Editing an antibody Fv against an actinomycete carrier domain

The target, a carrier domain-containing protein from Actinomycetes, is shown with this sequence: MGIGKDEIIDILSGCDSAGLPETIDDDTLLVIDSYTAIWIQHLLEERHGIVVKLSGETTDIDSVSGLHALINRKLDVGHE

The starting binder, an antibody Fv, is: VH: EVQLVESGGGLVQPGKSLKLSCEASGFTVSSYEMHWVRQAPGRGLESVAYIVSGSDLKKYADAVKGRFTVSRDNAKNLLFLQMNILKSEDTAMYYCARDFSEDSYWGQGTMVTVSS VL: DIQMTQSPSSLPASLGDRVTINCQASQDVYFLLNWYQQKPGKAPKLLIYYTKRLADGVPSRFSGSGSGRDSSFTISSLESEDIGSYYCQQTYSSPFTFGPGTKLEIK

Modelled complex:
Amino acid sequence: MGIGKDEIIDILSGCDSAGLPETIDDDTLLVIDSYTAIWIQHLLEERHGIVVKLSGETTDIDSVSGLHALINRKLDVGHE
Amino acid sequence: EVQLVESGGGLVQPGKSLKLSCEASGFTVSSYEMHWVRQAPGRGLESVAYIVSGSDLKKYADAVKGRFTVSRDNAKNLLFLQMNILKSEDTAMYYCARDFSEDSYWGQGTMVTVSS
Amino acid sequence: DIQMTQSPSSLPASLGDRVTINCQASQDVYFLLNWYQQKPGKAPKLLIYYTKRLADGVPSRFSGSGSGRDSSFTISSLESEDIGSYYCQQTYSSPFTFGPGTKLEIK
């Protein structure tokens, strides 16, 4: 069971520390710093009970689609 | 061993410019959020600026926005703070810091005094 | 900006005392709060991150607790090398603001 892009966008909208733009969609170029990555980790655990490590792994992620793929790849490893 | 060494501080007149450097060893500066934090004499700590790992995205405190620029030279493993239009309230010890999470390391600082 | 306060501003204590320093944020910072020690003439040193986790090499007499807007820092038994200033810092929202500090002194 994966995490949807709309849920990822909602998580990102609560992350104001990294200078993310006010409006985020699939076309938004993202720069995810380590502080934002830690917050995303926290919300994934809080909302879904899923412990995933994102810190140190988001340097090459520049889009909602990229982040979505990374998170769901880690969820699939955890289910399989 | 992780080390950070700041340099470039000194006595300058208001309205002038100064460039601080931070030499990093034991890690690659481009792999971490790198911060400048200052402390006025006898006062508390104030975040000044940081540059995001793997990116040229930069964040500034309102008090320095438009006047200060953080940058790095990845080939030389250096972090910089270009300080323009200096004011007396910029007088402080300036620290270079790696990250504000579990692996936070700080240099010993370089003193900047802005006085006529 | 998130404003941080600390109490007390100055704390005289005796060796062996249990010492507690409080930190308050102007809004919820969840678990994203650090504690630093700064000895005179030295750079700050990270002691506690994420509210309650000890940084590497930090003695177990140091601890942190709290959540949301209110956090505390405790030294279970004060030692002479613990003298200095202590700062909290929120890392939830940039700018990552520090508390004004608490000066810990031996009576």
């Amino acid at each position: 069971m994966g995490i949807g892009k709309d849920e990822i966008i909602d998580i990102l909208s609560g992350c104001d520390s990294a200078g993310l733009p006010e409006t985020i969609d699939d076309d938004t170029l993202l720069v995810i710093d380590s502080y934002t990555a830690i917050w995303i980790q926290h919300l994934l655990e809080e909302r879904h009970g899923i412990v995933v490590k994102l810190s140190g792994e988001t340097t090459d992620i520049d889009s909602v689609s990229g982040l979505h793929a990374l998170i769901n790849r880690k969820l699939d490893v955890g289910h399989e | 061993e992780v080390q950070l060494v700041e340099s470039g501080g000194g006595l300058v007149q208001p309205g002038k410019s100064l460039k601080l450097s931070c030499e990093a060893s034991g890690f690659t500066v481009s792999s971490y959020e790198m911060h400048w934090v200052r402390q006025a004499p006898g006062r508390g700590l104030e975040s000044v600026a940081y540059i995001v790992s793997g990116s040229d995205l930069k964040k500034y405190a309102d008090a320095v926005k438009g006047r200060f620029t953080v940058s790095r030279d990845n080939a030389k493993n250096l972090l910089f703070l270009q300080m323009n239009i200096l004011k007396s309230e910029d007088t402080a010890m300036y620290y270079c810091a790696r990250d504000f999470s579990e692996d936070s390391y700080w240099g010993q600082g370089t003193m900047v005094t802005v006085s006529s | 900006d998130i404003q941080m306060t600390q109490s007390p501003s100055s704390l005289p204590a005796s060796l062996g005392d249990r010492v507690t320093i409080n930190c308050q944020a102007s809004q919820d910072v969840y678990f994203l709060l650090n504690w630093y020690q700064q000895k005179p003439g030295k750079a700050p040193k990270l002691l506690i991150y994420y509210t309650k986790r000890l940084a590497d090499g930090v003695p177990s007499r140091f601890s942190g607790s709290g959540s949301g807007r209110d956090s505390s820092f405790t030294i279970s038994s004060l030692e002479s090398e613990d003298i200095g200033s202590y700062y909290c810092q929120q890392t939830y929202s940039s700018p990552f603001t520090f508390g004004p500090g608490t000066k810990l002194e031996i009576k």

The site has a helical part, made of G14, S34, Y35, I38, W39 and H42, and a loop part, made of C15 through G19, V31, D33 and T59. Target residues carry no prefix, while binder residues take H: for the heavy chain and L: for the light, numbered sequentially along each chain. Every structure and binding outcome here is computed, and none is measured. Each variant is made from the parent sequence, meaning the best design so far, and is compared with it.

We begin with H:D99W in CDR-H3, where the aspartate hydrogen bonds to Y35. Seemingly, this variant's predicted affinity for the target is far lower than that of the parent sequence. The model cannot place it reliably, so there are no new contacts to read. A plausible inference is that the large indole finds no room beside Y35.

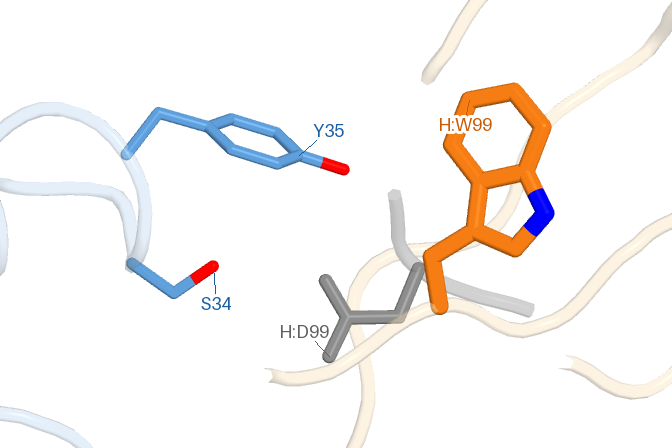
H:D99W is overlaid on the parent's pose near S34 and Y35, with the old side chain gray, the new one orange and target residues blue. These views use one predicted model apiece and draw its polar contacts as dashes; only those that persist from model to model count as bonds in the text.

L:L32F changes a CDR-L1 leucine that rests against W39. Now, when it comes to this edit, predicted binding gets much worse, and no trustworthy complex emerges. Phenylalanine keeps the hydrophobic character but is longer and more rigid, so the trouble may be one of fit.

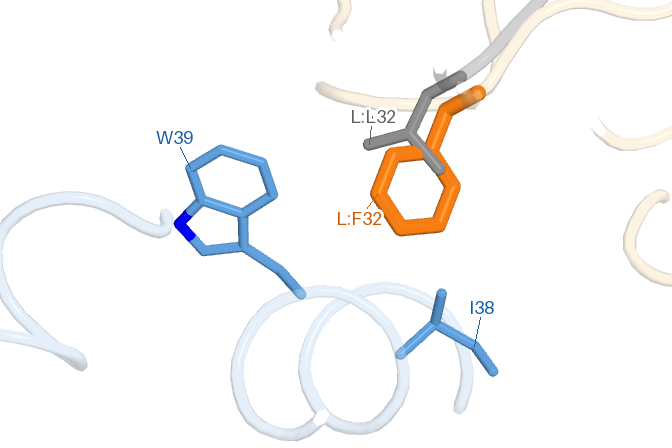
L:L32F is overlaid on the parent's pose near I38 and W39.

L:F96W replaces a CDR-L3 ring that lies against Y35. According to the prediction, the variant binds far worse than the parent sequence. Its placement is uncertain. Y35 is already surrounded by residues from both chains, and a wider ring probably crowds that arrangement.

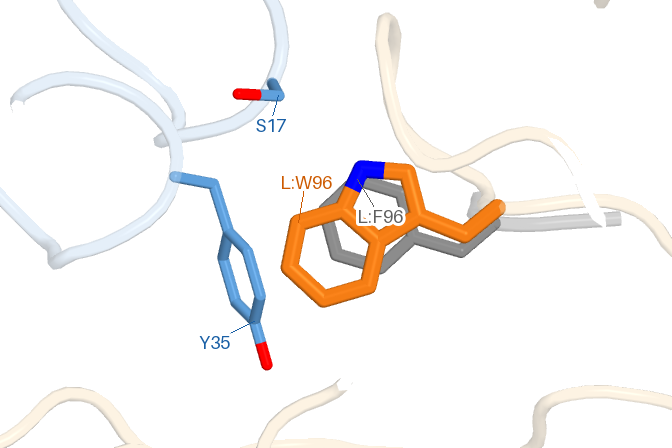
L:F96W is overlaid on the parent's pose near S17 and Y35.

L:Y92W/L:F96W changes both the tyrosine touching W39 and the phenylalanine touching Y35. Seemingly, the pair's computed affinity is far below the parent's, again without a dependable pose. Since L:F96W alone has that effect, we learn only that L:Y92W does not rescue it.

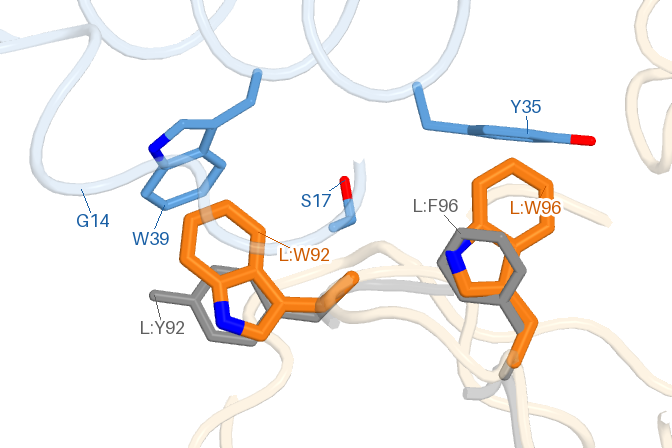
L:Y92W/L:F96W is overlaid on the parent's pose near G14, S17, Y35 and W39.

H:F100V edits a CDR-H3 residue that both nestles against Y35 and hydrogen bonds to it through the backbone. For this edit, predicted binding stays about where it was, and the parent is kept. Valine contacts S34 and Y35 without the hydrogen bond. Elsewhere, H:L57 reaches A18 and L:Y92 bonds to the G14 backbone, but H:E33 comes close to the like-charged D33. These gains and costs may roughly cancel.

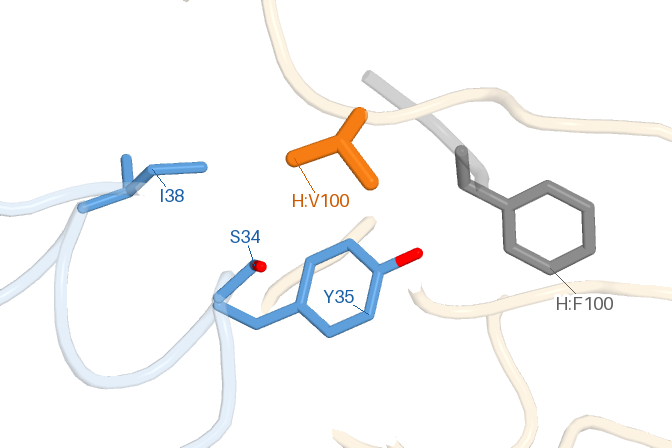
H:F100V is shown with S34, Y35 and I38.

H:E33N alters a CDR-H1 glutamate that touches D33 and Y35 and hydrogen bonds to both the side chain and backbone of S34. According to the prediction, the variant binds far worse than the parent sequence, and it cannot be positioned with confidence. Removing an acid next to D33 might sound helpful, but asparagine is shorter as well as neutral. It likely cannot reproduce the bonds to S34.

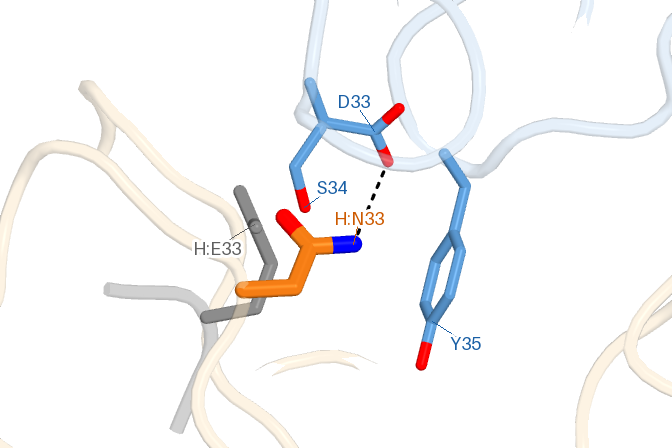
H:E33N is shown with D33, S34 and Y35.

H:S55T adds a methyl group to a CDR-H2 serine that only grazes V31. Seemingly, the variant's modelled affinity is far lower than the parent's, with no reliable pose. So faint a contact does not explain so large a loss.

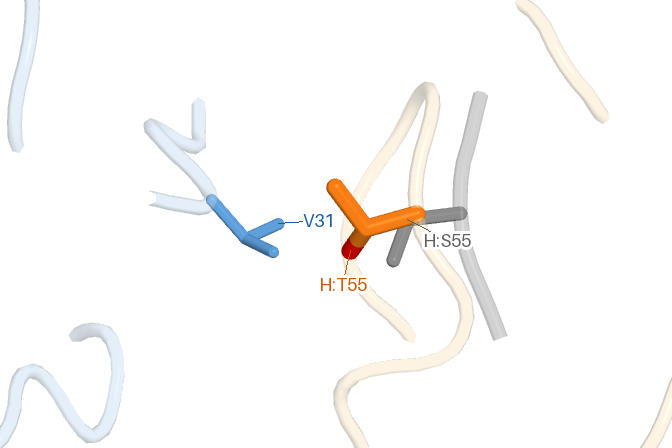
H:S55T is overlaid on the parent's pose near V31.

H:D99V returns to the aspartate that hydrogen bonds to Y35. When it comes to this substitution, predicted binding gets worse. Valine bonds to Y35 through its backbone, while neighboring H:F100 loses its own backbone bond to Y35 and now touches the target's S34 and S55. H:E33 also sits close to the negative charge of D33. The branched side chain appears to disturb how the loop settles around Y35.

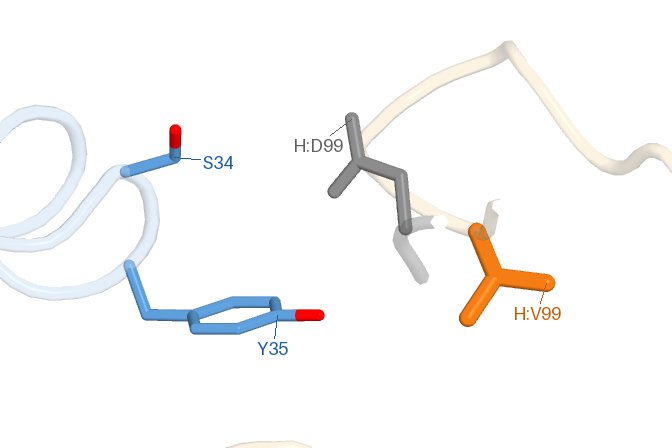
H:D99V is shown with S34 and Y35.

H:D99G removes that same hydrogen-bonding side chain altogether. According to the prediction, the variant binds better than the parent sequence, so it becomes the new parent. Glycine makes only glancing contact with Y35, so the aspartate's bond is evidently dispensable. Taken with tryptophan and valine, this suggests a cramped position where leaving space helps. Glycine may also relax the backbone and spare the cost of burying a charge.

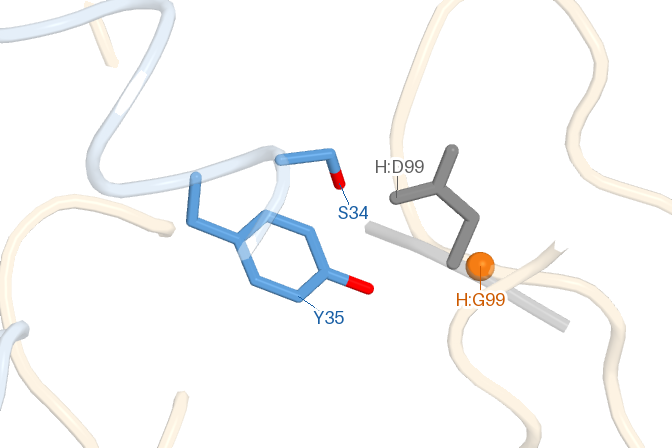
H:D99G is shown with S34 and Y35.

H:L57A/L:S93K changes a CDR-H2 leucine lying against V31 and a CDR-L3 serine that brushes D16. Seemingly, the variant's predicted affinity is higher than the parent's, and both edits are carried forward. The alanine lightly touches A18, G19 and V31, and the lysine lies along D16. Meanwhile H:Y50 gains contact with A18, H:S55 settles against V31, and H:K59 forms a salt bridge with D16. Notice that the bridge belongs to a lysine already present. Less bulk may let the target's loop approach, and added positive charge should suit an acidic neighborhood, but neither edit can be credited separately.

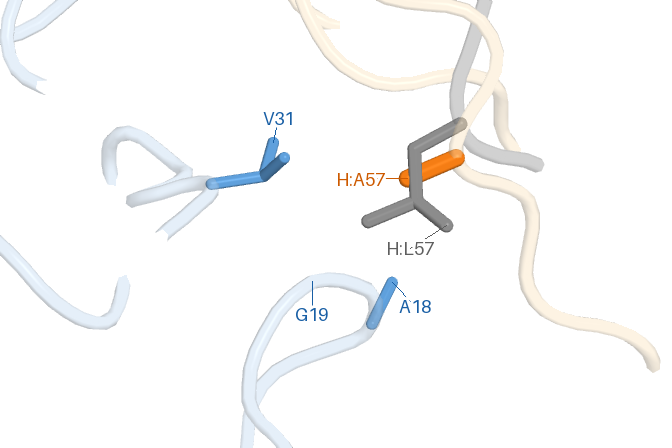
H:L57A, one edit of the pair, is shown with A18, G19 and V31.

L:Y30F takes the hydroxyl off a CDR-L1 tyrosine that leans on W39. With this edit, computed binding stays about where it was, and the parent stands. Phenylalanine meets W39 too, which suggests that the ring supplies the contact and the hydroxyl adds little.

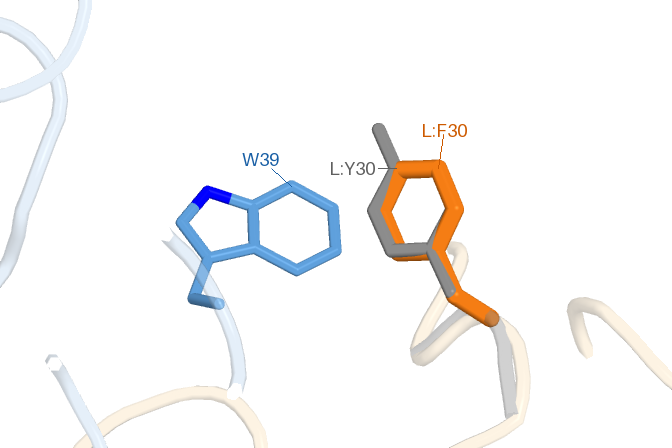
L:Y30F is shown with W39.

L:Y50V replaces the CDR-L2 tyrosine that covers I38. According to the prediction, the variant binds far worse than the parent sequence. Valine hardly reaches I38, so shortening the side chain probably leaves this hydrophobic patch of helix poorly covered.

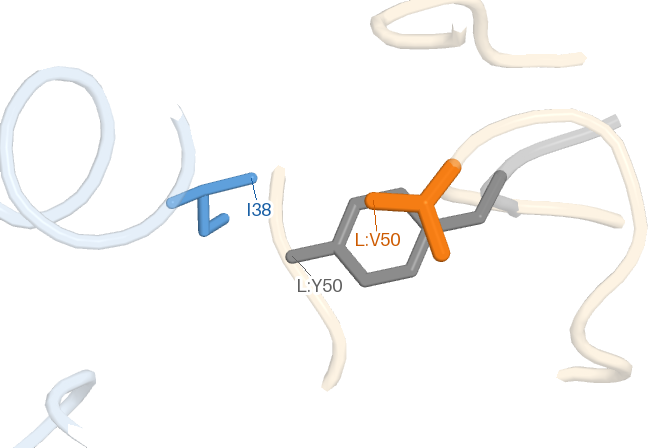
L:Y50V is shown with I38.

L:Y50L puts a longer aliphatic residue in place of the same tyrosine over I38. Seemingly, its modelled affinity is also far lower than the parent's. Leucine likewise just skims I38. Together the two variants imply that hydrophobicity is not enough here, and that the reach or flat face of the ring matters.

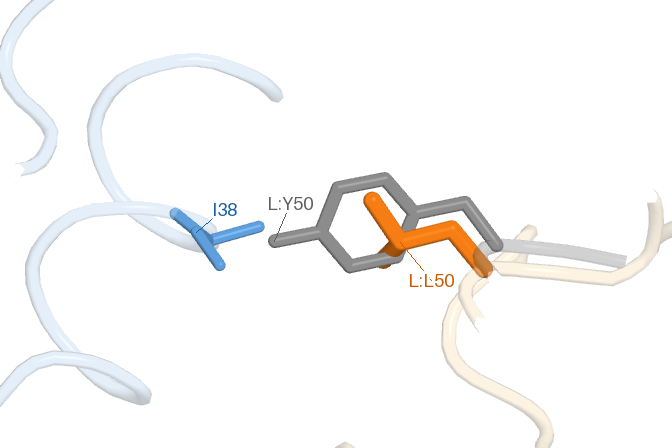
L:Y50L is shown with I38.

H:Y50P concerns the heavy chain's tyrosine of the same number, in CDR-H2, which contacts A18 and Y35 and hydrogen bonds to D33. When it comes to this edit, predicted binding gets much worse. The binder adopts a different pose, with proline against V77, outside the site. Proline offers neither the aromatic ring nor the hydroxyl and may distort the backbone, any of which could undermine the original arrangement.

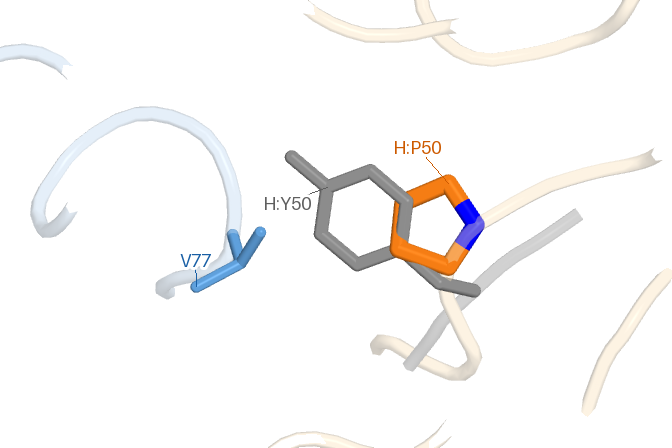
H:Y50P is shown with V77, the old binder overlaid on the variant's pose.

L:Y92L swaps the CDR-L3 tyrosine against W39 for leucine. According to the prediction, the variant binds better than the parent sequence, and it takes over as parent. Leucine keeps the W39 contact, adds C15 and forms a backbone-to-backbone hydrogen bond with D16. L:K93 also reaches C15, H:Y50 bonds to the A18 backbone, and H:A57 closes on V31. In exchange, H:E33 gives up its packing and backbone bond with S34, and H:V52 leaves V31. The smaller side chain seems to let CDR-L3 sit closer to the target's loop, a gain that outweighs those losses.

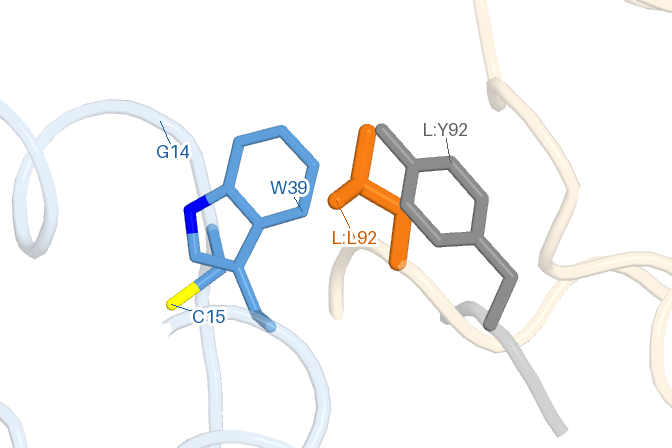
L:Y92L is shown with G14, C15 and W39.

H:V52I lengthens a CDR-H2 valine that sits against A18 and D33. Seemingly, the variant's computed affinity is far lower than the parent's. Isoleucine keeps D33 but trades A18 for V31. On the other chain, L:L92 and L:K93 both lose C15, and the backbone bond from L:L92 to D16 disappears. One extra carbon may be enough to shift the target's loop away from CDR-L3.

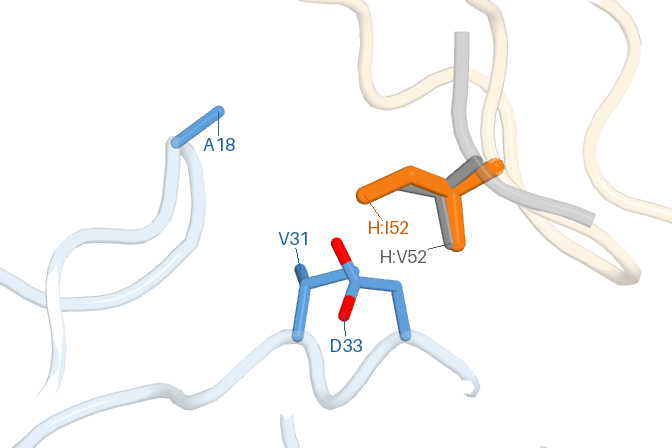
H:V52I is shown with A18, V31 and D33.

L:S94T edits a CDR-L3 serine that hydrogen bonds with D16, both backbone to backbone and through a side chain. Here, predicted binding stays about where it was, so serine is retained. Threonine preserves those bonds and adds contact with S17. The shared backbone and hydroxyl probably do the useful work.

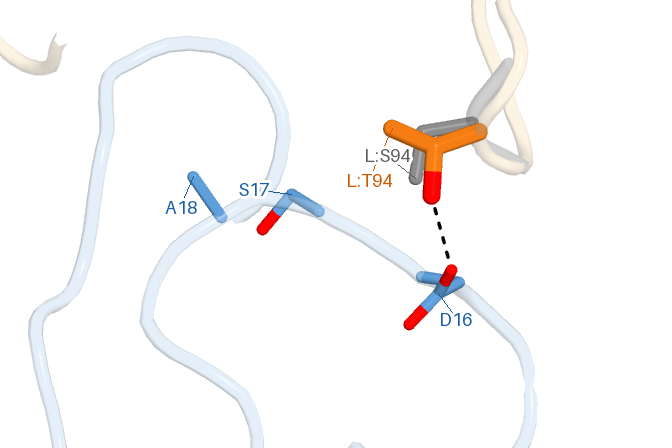
L:S94T is shown with D16, S17 and A18.

L:Y30F is now made on the current parent, where the tyrosine still lies against W39. According to the prediction, the variant binds much as the parent sequence does, and it is not adopted. The ring again stays on W39, so the hydroxyl looks dispensable in this background too.

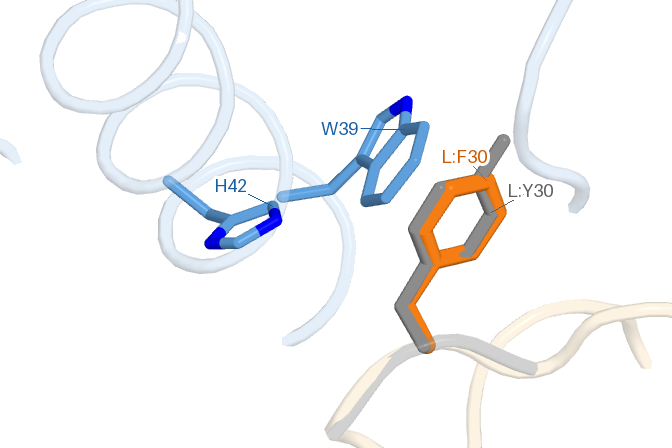
L:Y30F is shown with W39 and H42.

The best design overall carries H:L57A/H:D99G/L:Y92L/L:S93K. It is predicted to bind far better than the starting design, with a confidently modelled interface. Its sequence is: VH: EVQLVESGGGLVQPGKSLKLSCEASGFTVSSYEMHWVRQAPGRGLESVAYIVSGSDAKKYADAVKGRFTVSRDNAKNLLFLQMNILKSEDTAMYYCARGFSEDSYWGQGTMVTVSS VL: DIQMTQSPSSLPASLGDRVTINCQASQDVYFLLNWYQQKPGKAPKLLIYYTKRLADGVPSRFSGSGSGRDSSFTISSLESEDIGSYYCQQTLKSPFTFGPGTKLEIK

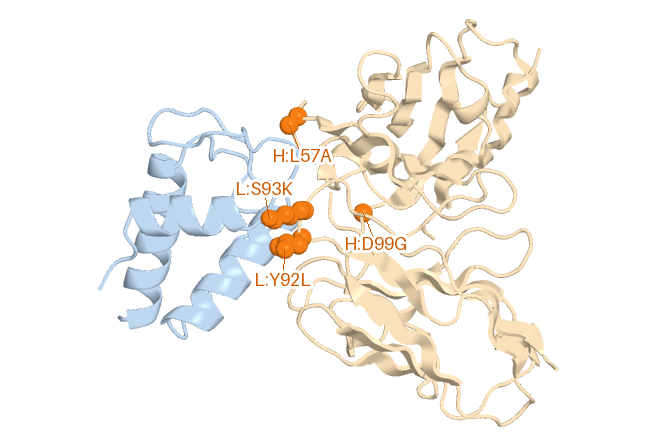
The whole final complex is shown with the target pale blue, the binder pale orange and the side chains that differ from the start as orange spheres.

What, then, does this target want? Around Y35, the predictions favor a close-fitting enclosure. H:H35 and the backbone of H:F100 provide hydrogen bonds, H:Y50 and L:F96 provide rings, and position H:99 does best as glycine. Valine is tolerated at H:100. Beside Y35, they favor glutamate at H:33 to reach S34 and tyrosine at H:50 to bond with D33.

Along the rest of that helix, they favor tyrosine at L:50 over I38 and either tyrosine or phenylalanine at L:30 against W39. L:F31 also covers I38 and H42, though it is untested. At the loop from C15 to G19, they favor close approach and polar partners for D16: leucine at L:92, serine or threonine at L:94, the salt bridge from H:K59, and alanine at H:57 together with lysine at L:93.

The predictions disfavor added bulk at H:52, H:55, H:99, L:32 and L:96, even a single carbon at the first two. They also disfavor asparagine at H:33, proline at H:50, and valine or leucine at L:50. In these models the target rewards keeping the side chains that reach its helix while trimming those that appear to hold the two surfaces apart.